# Tuning an antibody against an integron cassette protein

The target is a bacterial integron gene cassette protein, or possibly one domain of it. Its binding site spans several helices, a connecting loop and a glycine-rich tail. The binder is an antibody Fv.

Target sequence: MNGMNSLEQEALQQLGRTLLHIRMLARGPVTAETGQVIHDLADALHNVPGAIVGTDPSKDELLRAALSDAAGVYQKAGIAGGRA

Starting antibody: VH: QVQLVQSGGEVKKPGASVKVSCKASGYNFSKLDLSWVRQAPGQGLEWMGWIYPFARYTNYEQKFQGRVTMTTDTSTGTAYMELRSLTSDDTAVYYCARIDPFLLPEVATDDSNVWGQGTTVTVSS VL: DIQLTQSPDSLAVSLGERATINCKSSQSDLYAKFNPNDLAWYQQKPGQPPKLLIYWASKRASGVPDRFSGSGSGTDFTLTISSLQAEDVAVYYCQQSYEETLTFGGGTKVDIK

Modelled complex:
């Protein structure tokens, strides 16, 4: 990916993988719980493209916050890792 | 931590079915995605399919569609893989495993990849 | 469906020397450009289930010694063991996910020369 730094590339890759996860959650019957996870993941990451193409000097902080928010959605829903 | 403990080995005749169990502990079972992977003697790893109860989704590798059924019993925290119409080519060690296809660095933990001990299924006449 | 082609099929390396294993994906060029790091490496010793070594092409799993490293992106990936130890004798597999399916490479057996 010429022209992007490593954080930007990782953020786009996470967005892409999360969109695939959202697609899978939506392929079958959607419950209230899966619908909430879909919404929360989309909400956490929808600003990533704008942060990358924008000129905000705090871009890296915005990207790290979006990635952290998405990880938090996974953790709150109990779908990331196997922590008891 | 997550542990996956499988049922014991089985000897079957051609044409029979086998149902292998995989009991999960240390995790919210309703959120656990599980793959089934087999390995014939001296051969590589062959993915059979996976079940993801949270998404209400099950996907089988094309080779096994029509012969395999993967299910879960949430009350006991147990996943099952049933393979029907067995032939000698189905002789293998069968593993249940958590192999998260959406694994990202930000969410990876020690429990993101966990394998059961394996169940040997021997099909002989 | 994708195929993962590992090379070589087997490899003999002297203790303390470098071992290099390659994995090539048949993914389309377009998919590979958008998913450049979608590859994992596993180690399997006899009588044991596989153990995850590397995920997302280059991220070392917990407890994996730093002599193991992954590199590459897109369709061409490499596992390197910088200084082979006796306990590294095993079969190594690459693995990739695509469209809710998983694929393993054919495996590379690593032995001491």
């Amino acid at each position: 990916m010429n022209g992007m730094n490593s954080l930007e590339q990782e953020a786009l890759q996470q967005l892409g993988r999360t969109l695939l996860h959202i697609r899978m959650l939506a392929r079958g019957p959607v419950t209230a719980e899966t619908g909430q996870v879909i919404h929360d993941l989309a909400d956490a990451l929808h600003n990533v493209p704008g942060a990358i193409v924008g000129t905000d000097p705090s871009k890296d902080e915005l990207l790290r916050a979006a990635l952290s928010d998405a990880a938090g959605v996974y953790q709150k829903a109990g779908i990331a890792g196997g922590r008891a | 931590q997550v542990q996956l403990v499988q049922s014991g080995g089985e000897v079957k005749k051609p044409g029979a079915s086998v149902k292998v169990s995989c009991k999960a502990s240390g995790y919210n079972f309703s959120k656990l995605d599980l793959s089934w992977v087999r390995q014939a003697p001296g051969q590589g790893l062959e993915w059979m399919g996976w079940i993801y109860p949270f998404a209400r989704y099950t996907n089988y590798e094309q080779k096994f569609q029509g012969r395999v059924t993967m299910t879960t019993d949430t009350s006991t925290g147990t996943a099952y893989m049933e393979l029907r119409s067995l032939t000698s080519d189905d002789t293998a060690v069968y593993y249940c495993a958590r192999i998260d296809p959406f694994l990202l660095p930000e969410v990876a933990t020690d429990d993101s990849n966990v394998w059961g001990q394996g169940t040997t299924v021997t099909v002989s006449s | 469906d994708i195929q993962l082609t590992q090379s070589p099929d087997s490899l003999a390396v002297s203790l303390g020397e470098r071992a290099t294993i390659n994995c090539k994906s048949s993914q389309s060029d377009l998919y590979a450009k958008f998913n450049p790091n979608d590859l994992a490496w596993y180690q399997q010793k006899p009588g044991q289930p596989p153990k995850l070594l590397i995920y997302w092409a280059s991220k070392r799993a917990s407890g994996v010694p730093d002599r193991f490293s992954g590199s590459g992106s897109g369709t061409d990936f490499t596992l390197t063991i910088s200084s082979l130890q006796a306990e590294d004798v095993a079969v190594y597999y690459c693995q990739q996910s695509y469209e809710e399916t998983l694929t393993f490479g054919g495996g590379t057996k690593v032995d001491i020369k």

Every structure and outcome here is a computer prediction, with no experimental measurement behind it. Numbering runs sequentially along each chain, not by an antibody scheme. Each variant is compared with the parent, the best design so far.

## Heavy-chain Arg98→Leu + Leu104→Tyr + Glu106→Asp

Arg98 hydrogen-bonds to the backbone of target Ile79, Leu104 rests against target Gln14, and Glu106 sits near the like-charged target Glu10. Is changing all three favorable?

No, it is predicted to be unfavorable. The variant has no reliable placement on the target, so its contacts cannot tell us which mutation hurts.

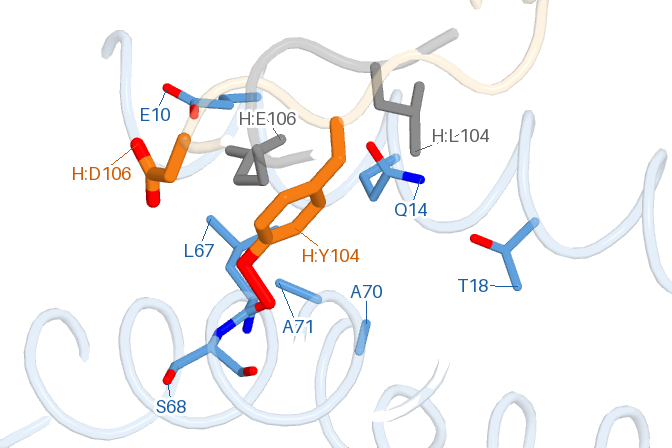
Heavy-chain Leu104→Tyr + Glu106→Asp near target Glu10, Gln14 and Ala71, with old side chains gray, new ones orange and target residues blue. In every panel, a dashed line is a polar contact in that particular model; the text counts only contacts that most of the models share.

## Light-chain Tyr31→Leu

Tyr31 has no consistent contact with the target. Does leucine weaken or strengthen the association?

Neither, in the model. Leucine makes no lasting contact either, which probably explains the indifference.

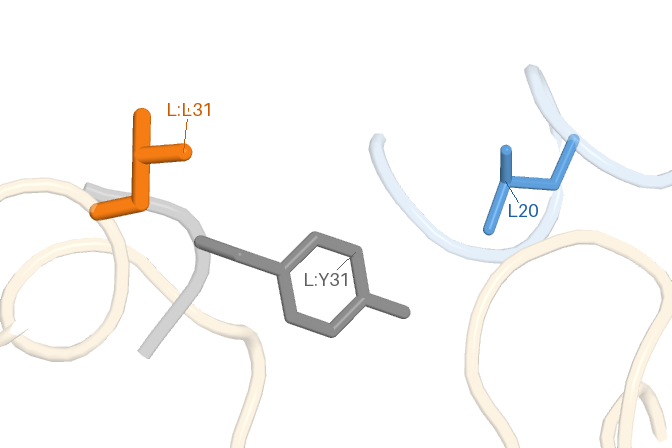
Light-chain Tyr31→Leu, shown with target Leu20.

## Heavy-chain Arg98→His + Glu106→Asp + light-chain Phe34→Glu

Arg98 bonds to target Ile79's backbone, Glu106 lies near target Glu10, and Phe34 grazes target Gln13. Would this variant outcompete the parent?

Plausibly not; they are predicted to be evenly matched. His98 only brushes target Ala80, and neither new acid holds a contact. The Arg98 hydrogen bond looks dispensable, at least in this combination.

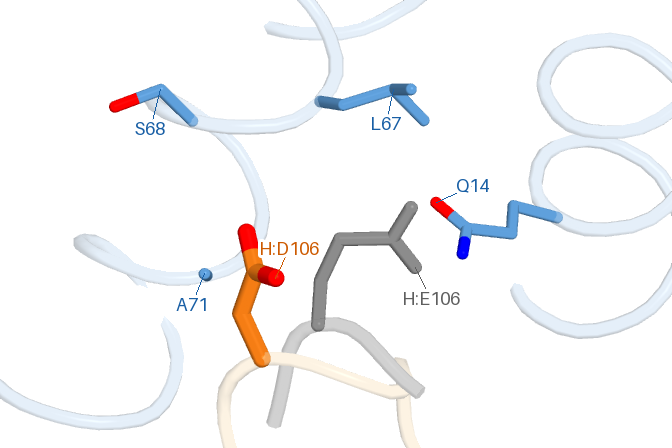
Heavy-chain Glu106→Asp near target Gln14, Leu67, Ser68 and Ala71.

## Heavy-chain Leu104→Ile

Leu104 leans on target Gln14. Is its isomer a favorable replacement?

The prediction is neutral. Isoleucine keeps Gln14 and adds target Ala71 and Tyr74, while heavy-chain Pro101 gains a backbone hydrogen bond to target Arg17. The extra contacts bring no evident benefit, suggesting that either aliphatic shape serves.

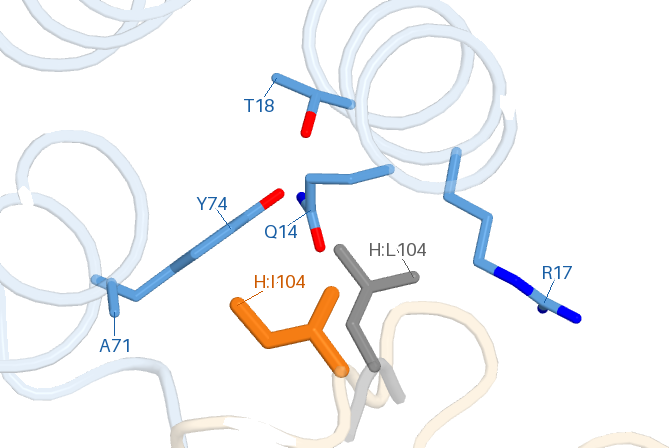
Heavy-chain Leu104→Ile beside target Gln14, Ala71 and Tyr74.

## Heavy-chain Tyr52→Gln

Tyr52 hydrogen-bonds to target His21 and lies against both it and Met24. Does glutamine weaken or strengthen the association?

It greatly weakens predicted binding, leaving no dependable pose. Glutamine can form hydrogen bonds, but probably cannot replace the ring's broad, rigid contact.

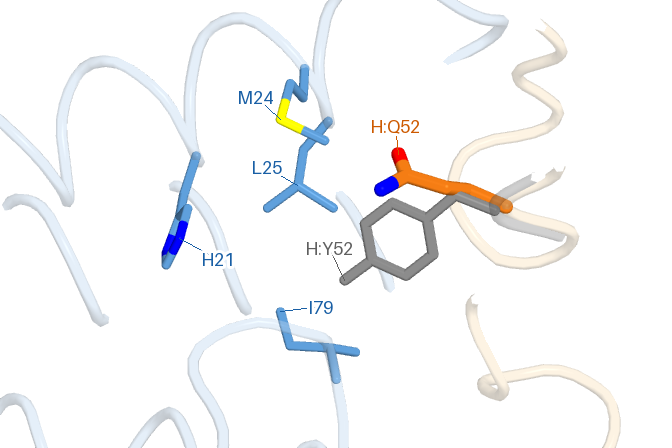
Heavy-chain Tyr52→Gln with target His21, Met24, Leu25 and Ile79.

## Heavy-chain Tyr27→Phe

Tyr27 hydrogen-bonds to the backbone of target Gly78 and covers Gly81 and Gly82. Would phenylalanine outcompete it?

Probably not; the model has them about level. Without the hydroxyl, the bond disappears and only the Gly82 contact remains, so that bond seems to contribute little.

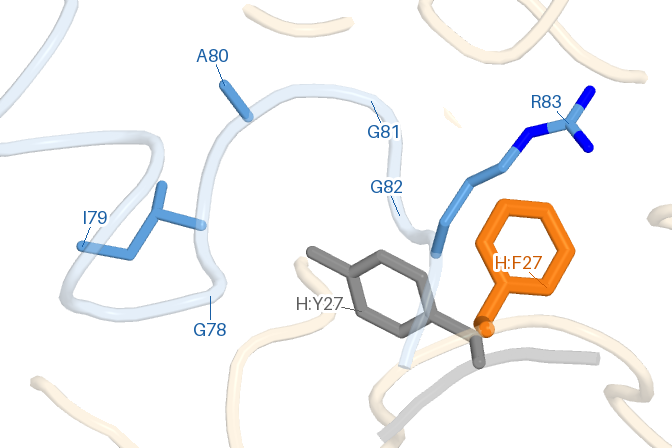
Heavy-chain Tyr27→Phe along the target's tail, from Gly78 to Arg83.

## Heavy-chain Gly26→His + light-chain Pro36→Tyr + Trp56→Gln

Gly26 skims target Ala84, while Pro36 and Trp56 both meet target Gln13. Is this set favorable?

It is computed to be neither favorable nor harmful. Tyr36 keeps Gln13 and adds a backbone hydrogen bond to target Arg17, which Gln56 just reaches. His26 finds no regular partner. Gains and losses may cancel.

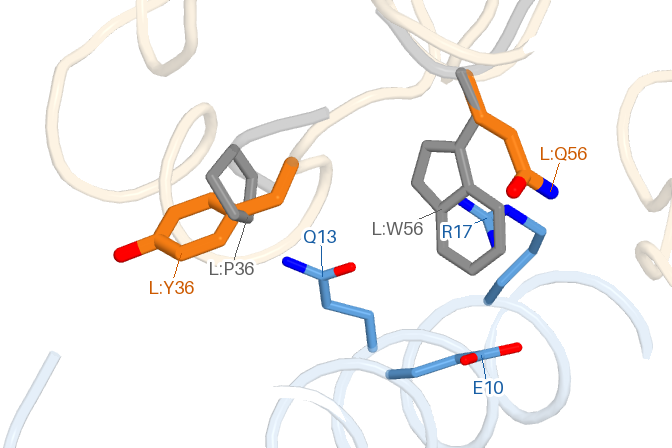
Light-chain Pro36→Tyr + Trp56→Gln near target Glu10, Gln13 and Arg17.

## Heavy-chain Tyr57→Arg + light-chain Lys33→Leu + Asn35→Arg

Tyr57 lies against target Met24 and Arg27, hydrogen-bonding to the latter. Lys33 grazes target Met1, and Asn35 has no stable contact. Do these mutations weaken or strengthen the association?

They greatly strengthen it in the prediction, and this variant becomes the parent. Arg57 hydrogen-bonds to target Met24's backbone and runs along Met24, Arg27 and Gly28, despite sharing Arg27's charge. Leu33 holds no contact, and Arg35 brushes target Gln13 and Leu20.

Elsewhere, heavy-chain Arg56 reaches target Pro29, while light-chain Glu100 loses its salt bridge to target Arg23. Arginine's long reach to a backbone carbonyl is a plausible source of the gain, but no mutation is tested alone.

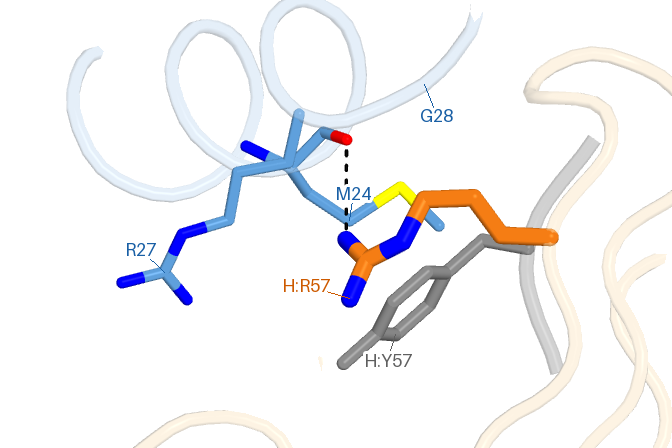
Heavy-chain Tyr57→Arg beside target Met24, Arg27 and Gly28.

## Heavy-chain Phe54→His

Phe54 nestles among target Leu25, Glu33, Thr34, Val37 and Ile79. Would histidine outcompete it?

No, it is predicted to lose badly, and the model cannot place the variant with confidence. A smaller, polar ring probably suits this largely hydrophobic pocket poorly.

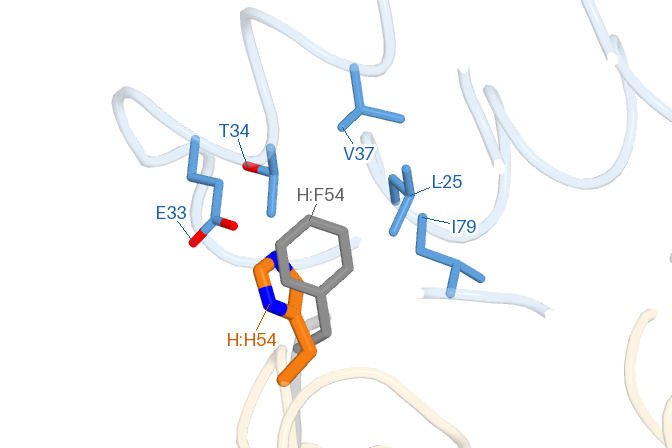
Heavy-chain Phe54→His, overlaid on the parent's pose, among target Leu25, Glu33, Thr34, Val37 and Ile79.

## Heavy-chain Asn28→Tyr + Trp50→Met + light-chain Pro36→Ala

Asn28 lightly touches target Ala77, Gly78 and Gly82. Trp50 rests on target Met24, and Pro36 on target Gln13, Gly16 and Arg17. Is this combination favorable?

No, the prediction is strongly unfavorable, with no trustworthy pose. Losing tryptophan's broad face against Met24 could be the cause, though the other mutations cannot be cleared.

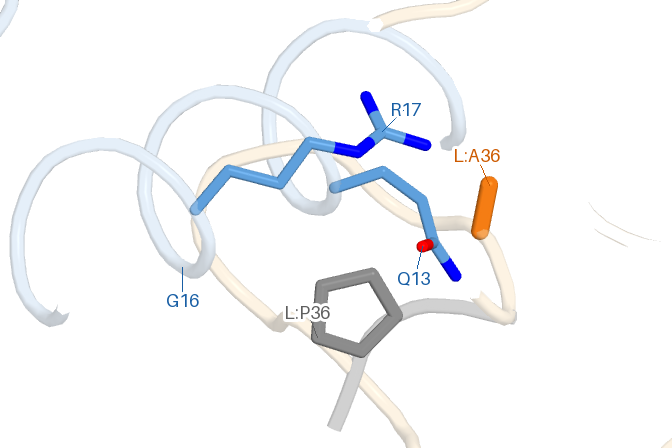
Light-chain Pro36→Ala, overlaid on the parent's pose, near target Gln13, Gly16 and Arg17.

## Heavy-chain Phe54→Thr

Phe54 occupies the pocket lined by target Leu25, Val37 and Ile79. Does threonine weaken or strengthen the association?

It sharply weakens modelled binding, and no convincing pose emerges. Together with the histidine result, this suggests the pocket needs both bulk and a nonpolar surface.

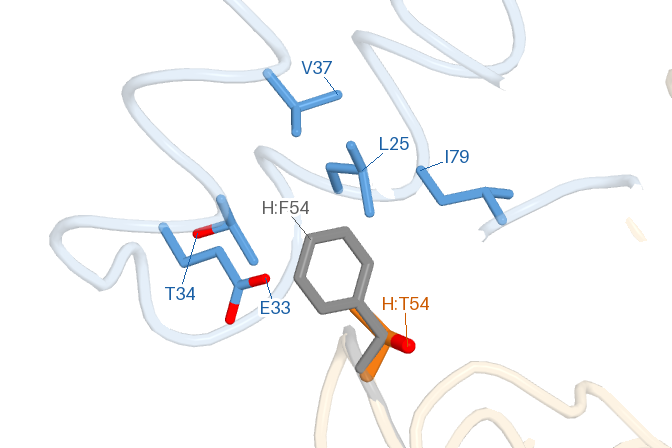
Heavy-chain Phe54→Thr, overlaid on the parent's pose, among target Leu25, Glu33, Thr34, Val37 and Ile79.

## Heavy-chain Arg56→Lys

Arg56 lies against Pro29 and Thr31 in the target's connecting loop. Would lysine outcompete it?

Yes, it is predicted to, and this variant becomes the parent. Lysine touches the same residues, so local contacts do not explain the gain. Elsewhere, heavy-chain Leu32, Leu103 and Leu104 pick up target Ile79, Ala80 and Gln14 respectively. Heavy-chain Arg57's charge no longer crowds target Arg27, though heavy-chain Pro105 loses target Tyr74. The slimmer side chain may let the antibody settle more comfortably.

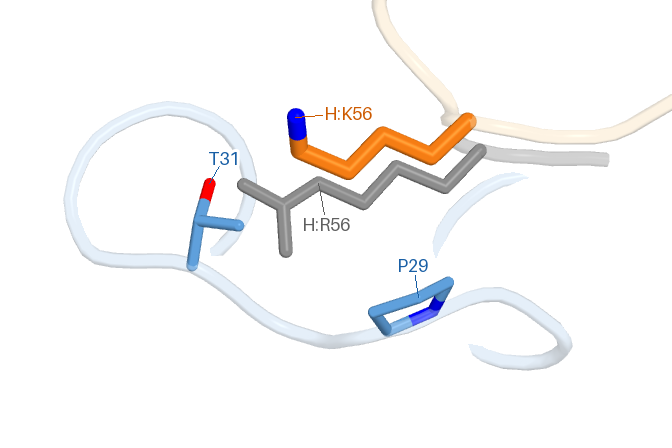
Heavy-chain Arg56→Lys beside target Pro29 and Thr31.

## Heavy-chain Arg57→Phe + Asp100→Gly + Leu103→Phe

Arg57 bonds to target Met24's backbone and flanks Arg27 and Gly28. Asp100 has no persistent target contact, and Leu103 touches target Ala80. Are these changes favorable?

No, they are computed to be very unfavorable, and the pose becomes uncertain. Phenylalanine lacks the side-chain hydrogen bonding that both tyrosine and arginine offer at 57, but the other mutations might equally disturb the CDR-H3 loop.

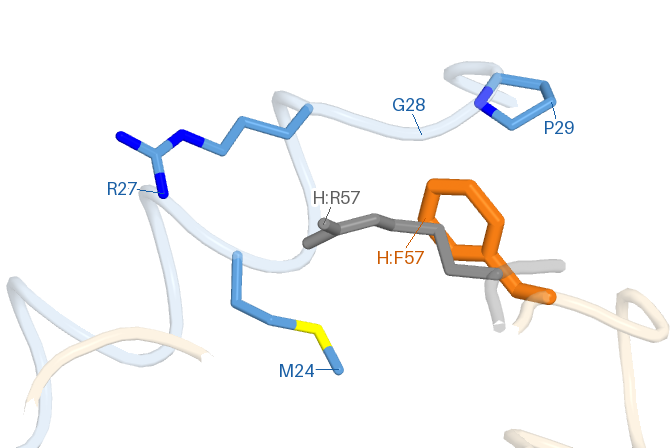
Heavy-chain Arg57→Phe, overlaid on the parent's pose, near target Met24, Arg27, Gly28 and Pro29.

## Heavy-chain Glu106→Gln

Glu106 still sits near target Glu10. Does removing its charge weaken or strengthen the association?

Neither, by prediction. The pose shifts and Gln106 meets target Ala84, while heavy-chain Leu103 and Leu104 trade some contacts for target Arg17 and His21. The repulsion may be mild, or its relief offset by the rearrangement.

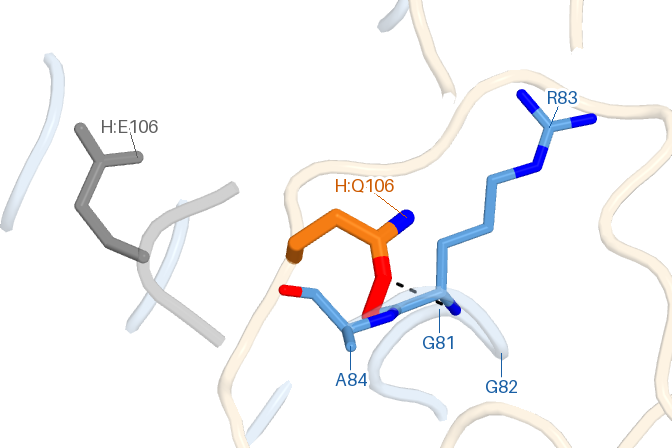
Heavy-chain Glu106→Gln, with the parent overlaid on the new pose, near target Gly81 to Ala84.

## Heavy-chain Pro101→Trp + Glu106→Pro + light-chain Asn37→Gln

Pro101 grazes target Arg17, Glu106 neighbors target Glu10, and Asn37 makes backbone hydrogen bonds with target Gln13 and Arg17. Would this variant outcompete the parent?

No, it is expected to lose. Trp101 gains target Met24 and a backbone bond to Arg17, and Pro106 brushes target Ala71 and Gln75, but Gln37 loses touch with the target. Those lost bonds, or relocating a proline within the loop, may outweigh the gains.

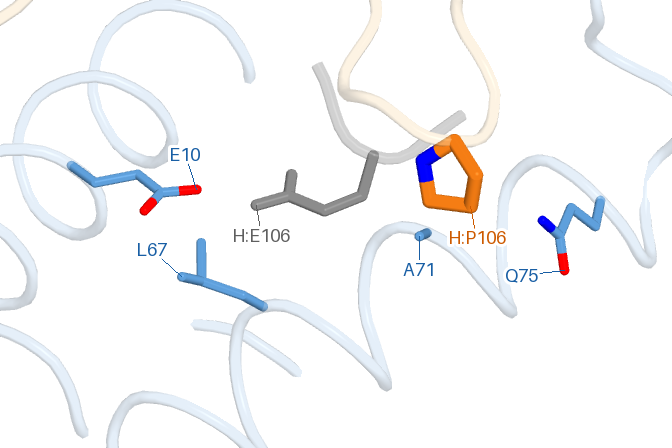
Heavy-chain Glu106→Pro near target Glu10, Leu67, Ala71 and Gln75.

## Heavy-chain Phe102→Thr + Asp111→Ser + light-chain Lys59→Tyr

Phe102 covers target Leu20, His21 and Met24. Asp111 meets target Gly82, and Lys59 skims target Glu10. Is this trio favorable?

No, the model finds it unfavorable. Thr102 only grazes His21, Ser111 just reaches target Gly81, and Tyr59 holds no contact. Light-chain Glu99 also loses a salt bridge to target Arg27. Uncovering the patch beneath Phe102 is a likely cost, though it is not isolated.

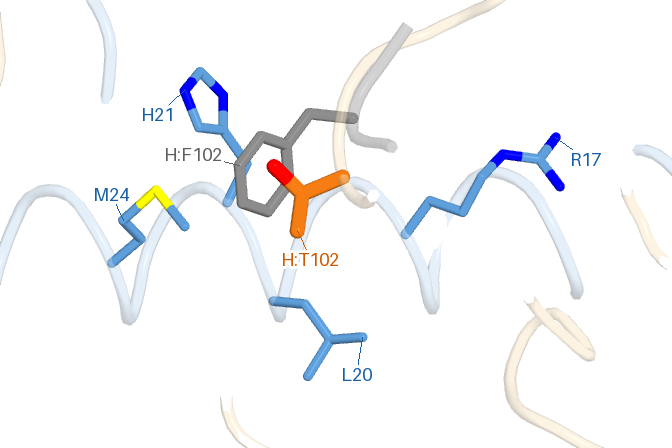
Heavy-chain Phe102→Thr beside target Arg17, Leu20, His21 and Met24.

## Heavy-chain Thr109→Ser + light-chain Trp56→Asp + Glu100→Ala

Thr109 hydrogen-bonds to target Gly82's backbone, and Trp56 lies against target Arg17. Glu100 touches target Met24 and forms a salt bridge with Arg27. Do these mutations weaken or strengthen the association?

They severely weaken predicted binding, and no credible pose remains. Trp56 was replaceable by glutamine in an earlier combination, which casts suspicion on the lost salt bridge, although aspartate may behave differently.

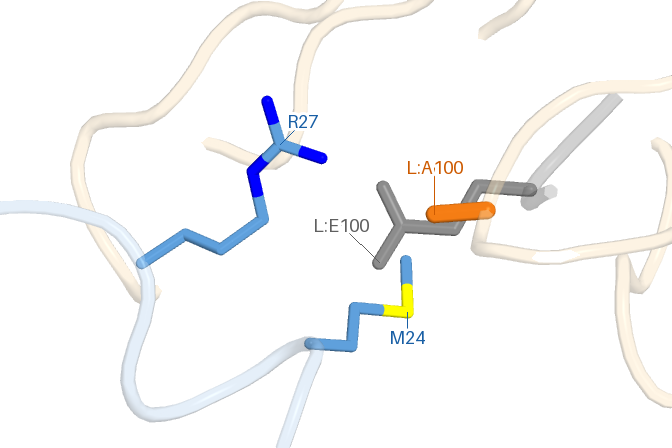
Light-chain Glu100→Ala, overlaid on the parent's pose, near target Met24 and Arg27.

## Light-chain Glu100→Tyr

Glu100 pairs with target Arg27 and rests against Met24. Would tyrosine outcompete it?

No, it is predicted to lose. Tyr100 lies along target Leu20, Arg23 and Met24, hydrogen-bonding to Arg23 and to the backbones of the other two. But the salt bridge is gone, and heavy-chain Arg57 loses contact with target Arg27. The charge pair appears worth more than the new contacts.

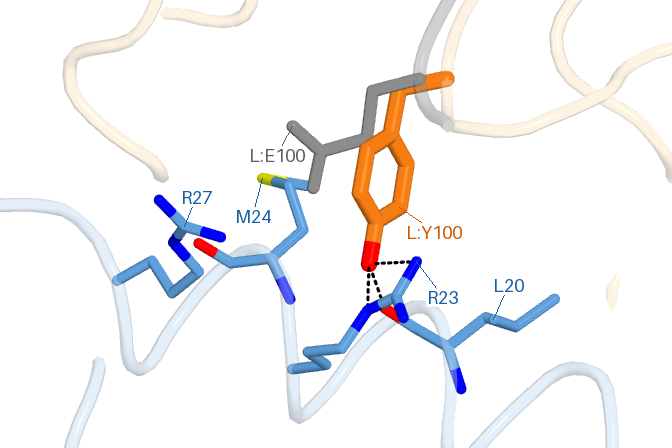
Light-chain Glu100→Tyr among target Leu20, Arg23, Met24 and Arg27.

## The overall best design

The best design carries heavy-chain Arg56→Lys + Tyr57→Arg and light-chain Lys33→Leu + Asn35→Arg. It is predicted to bind far better than the starting antibody, with moderate confidence in the interface.

Final antibody: VH: QVQLVQSGGEVKKPGASVKVSCKASGYNFSKLDLSWVRQAPGQGLEWMGWIYPFAKRTNYEQKFQGRVTMTTDTSTGTAYMELRSLTSDDTAVYYCARIDPFLLPEVATDDSNVWGQGTTVTVSS VL: DIQLTQSPDSLAVSLGERATINCKSSQSDLYALFRPNDLAWYQQKPGQPPKLLIYWASKRASGVPDRFSGSGSGTDFTLTISSLQAEDVAVYYCQQSYEETLTFGGGTKVDIK

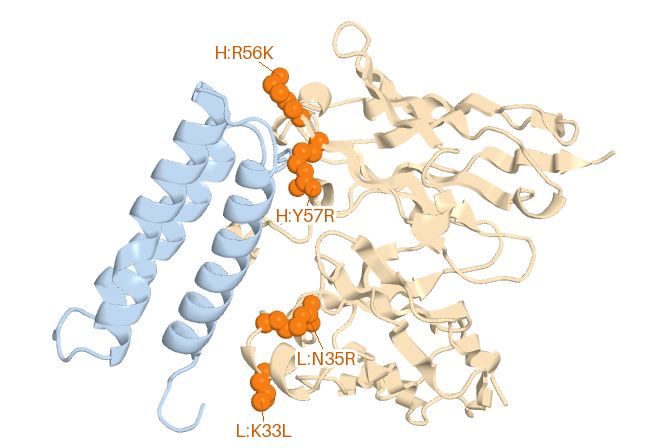
The final complex, with the target pale blue, the antibody pale orange and side chains that differ from the start as orange spheres.

## What this target wants

The predictions favor aromatic cover over the target's His21, Met24 and Leu25 region. The clearest needs are heavy-chain Phe54, large and nonpolar in the pocket by target Val37 and Ile79, and heavy-chain Tyr52, with its ring and hydrogen bond at target His21. Heavy-chain Trp50 and Phe102 also look worth keeping, though they change only in combinations.

Around that core, the model favors an acid at light-chain 100 facing target Arg27, and lysine over arginine at heavy-chain 56. Heavy-chain Arg57 and light-chain Asn37 supply hydrogen bonds that may help, but neither is tested alone. Light-chain 31 and heavy-chain 27, 104 and 106 tolerate the single mutations tried.

The predictions argue against making the core aromatics smaller or more polar, and against trading the target Arg27 salt bridge for a larger contact area.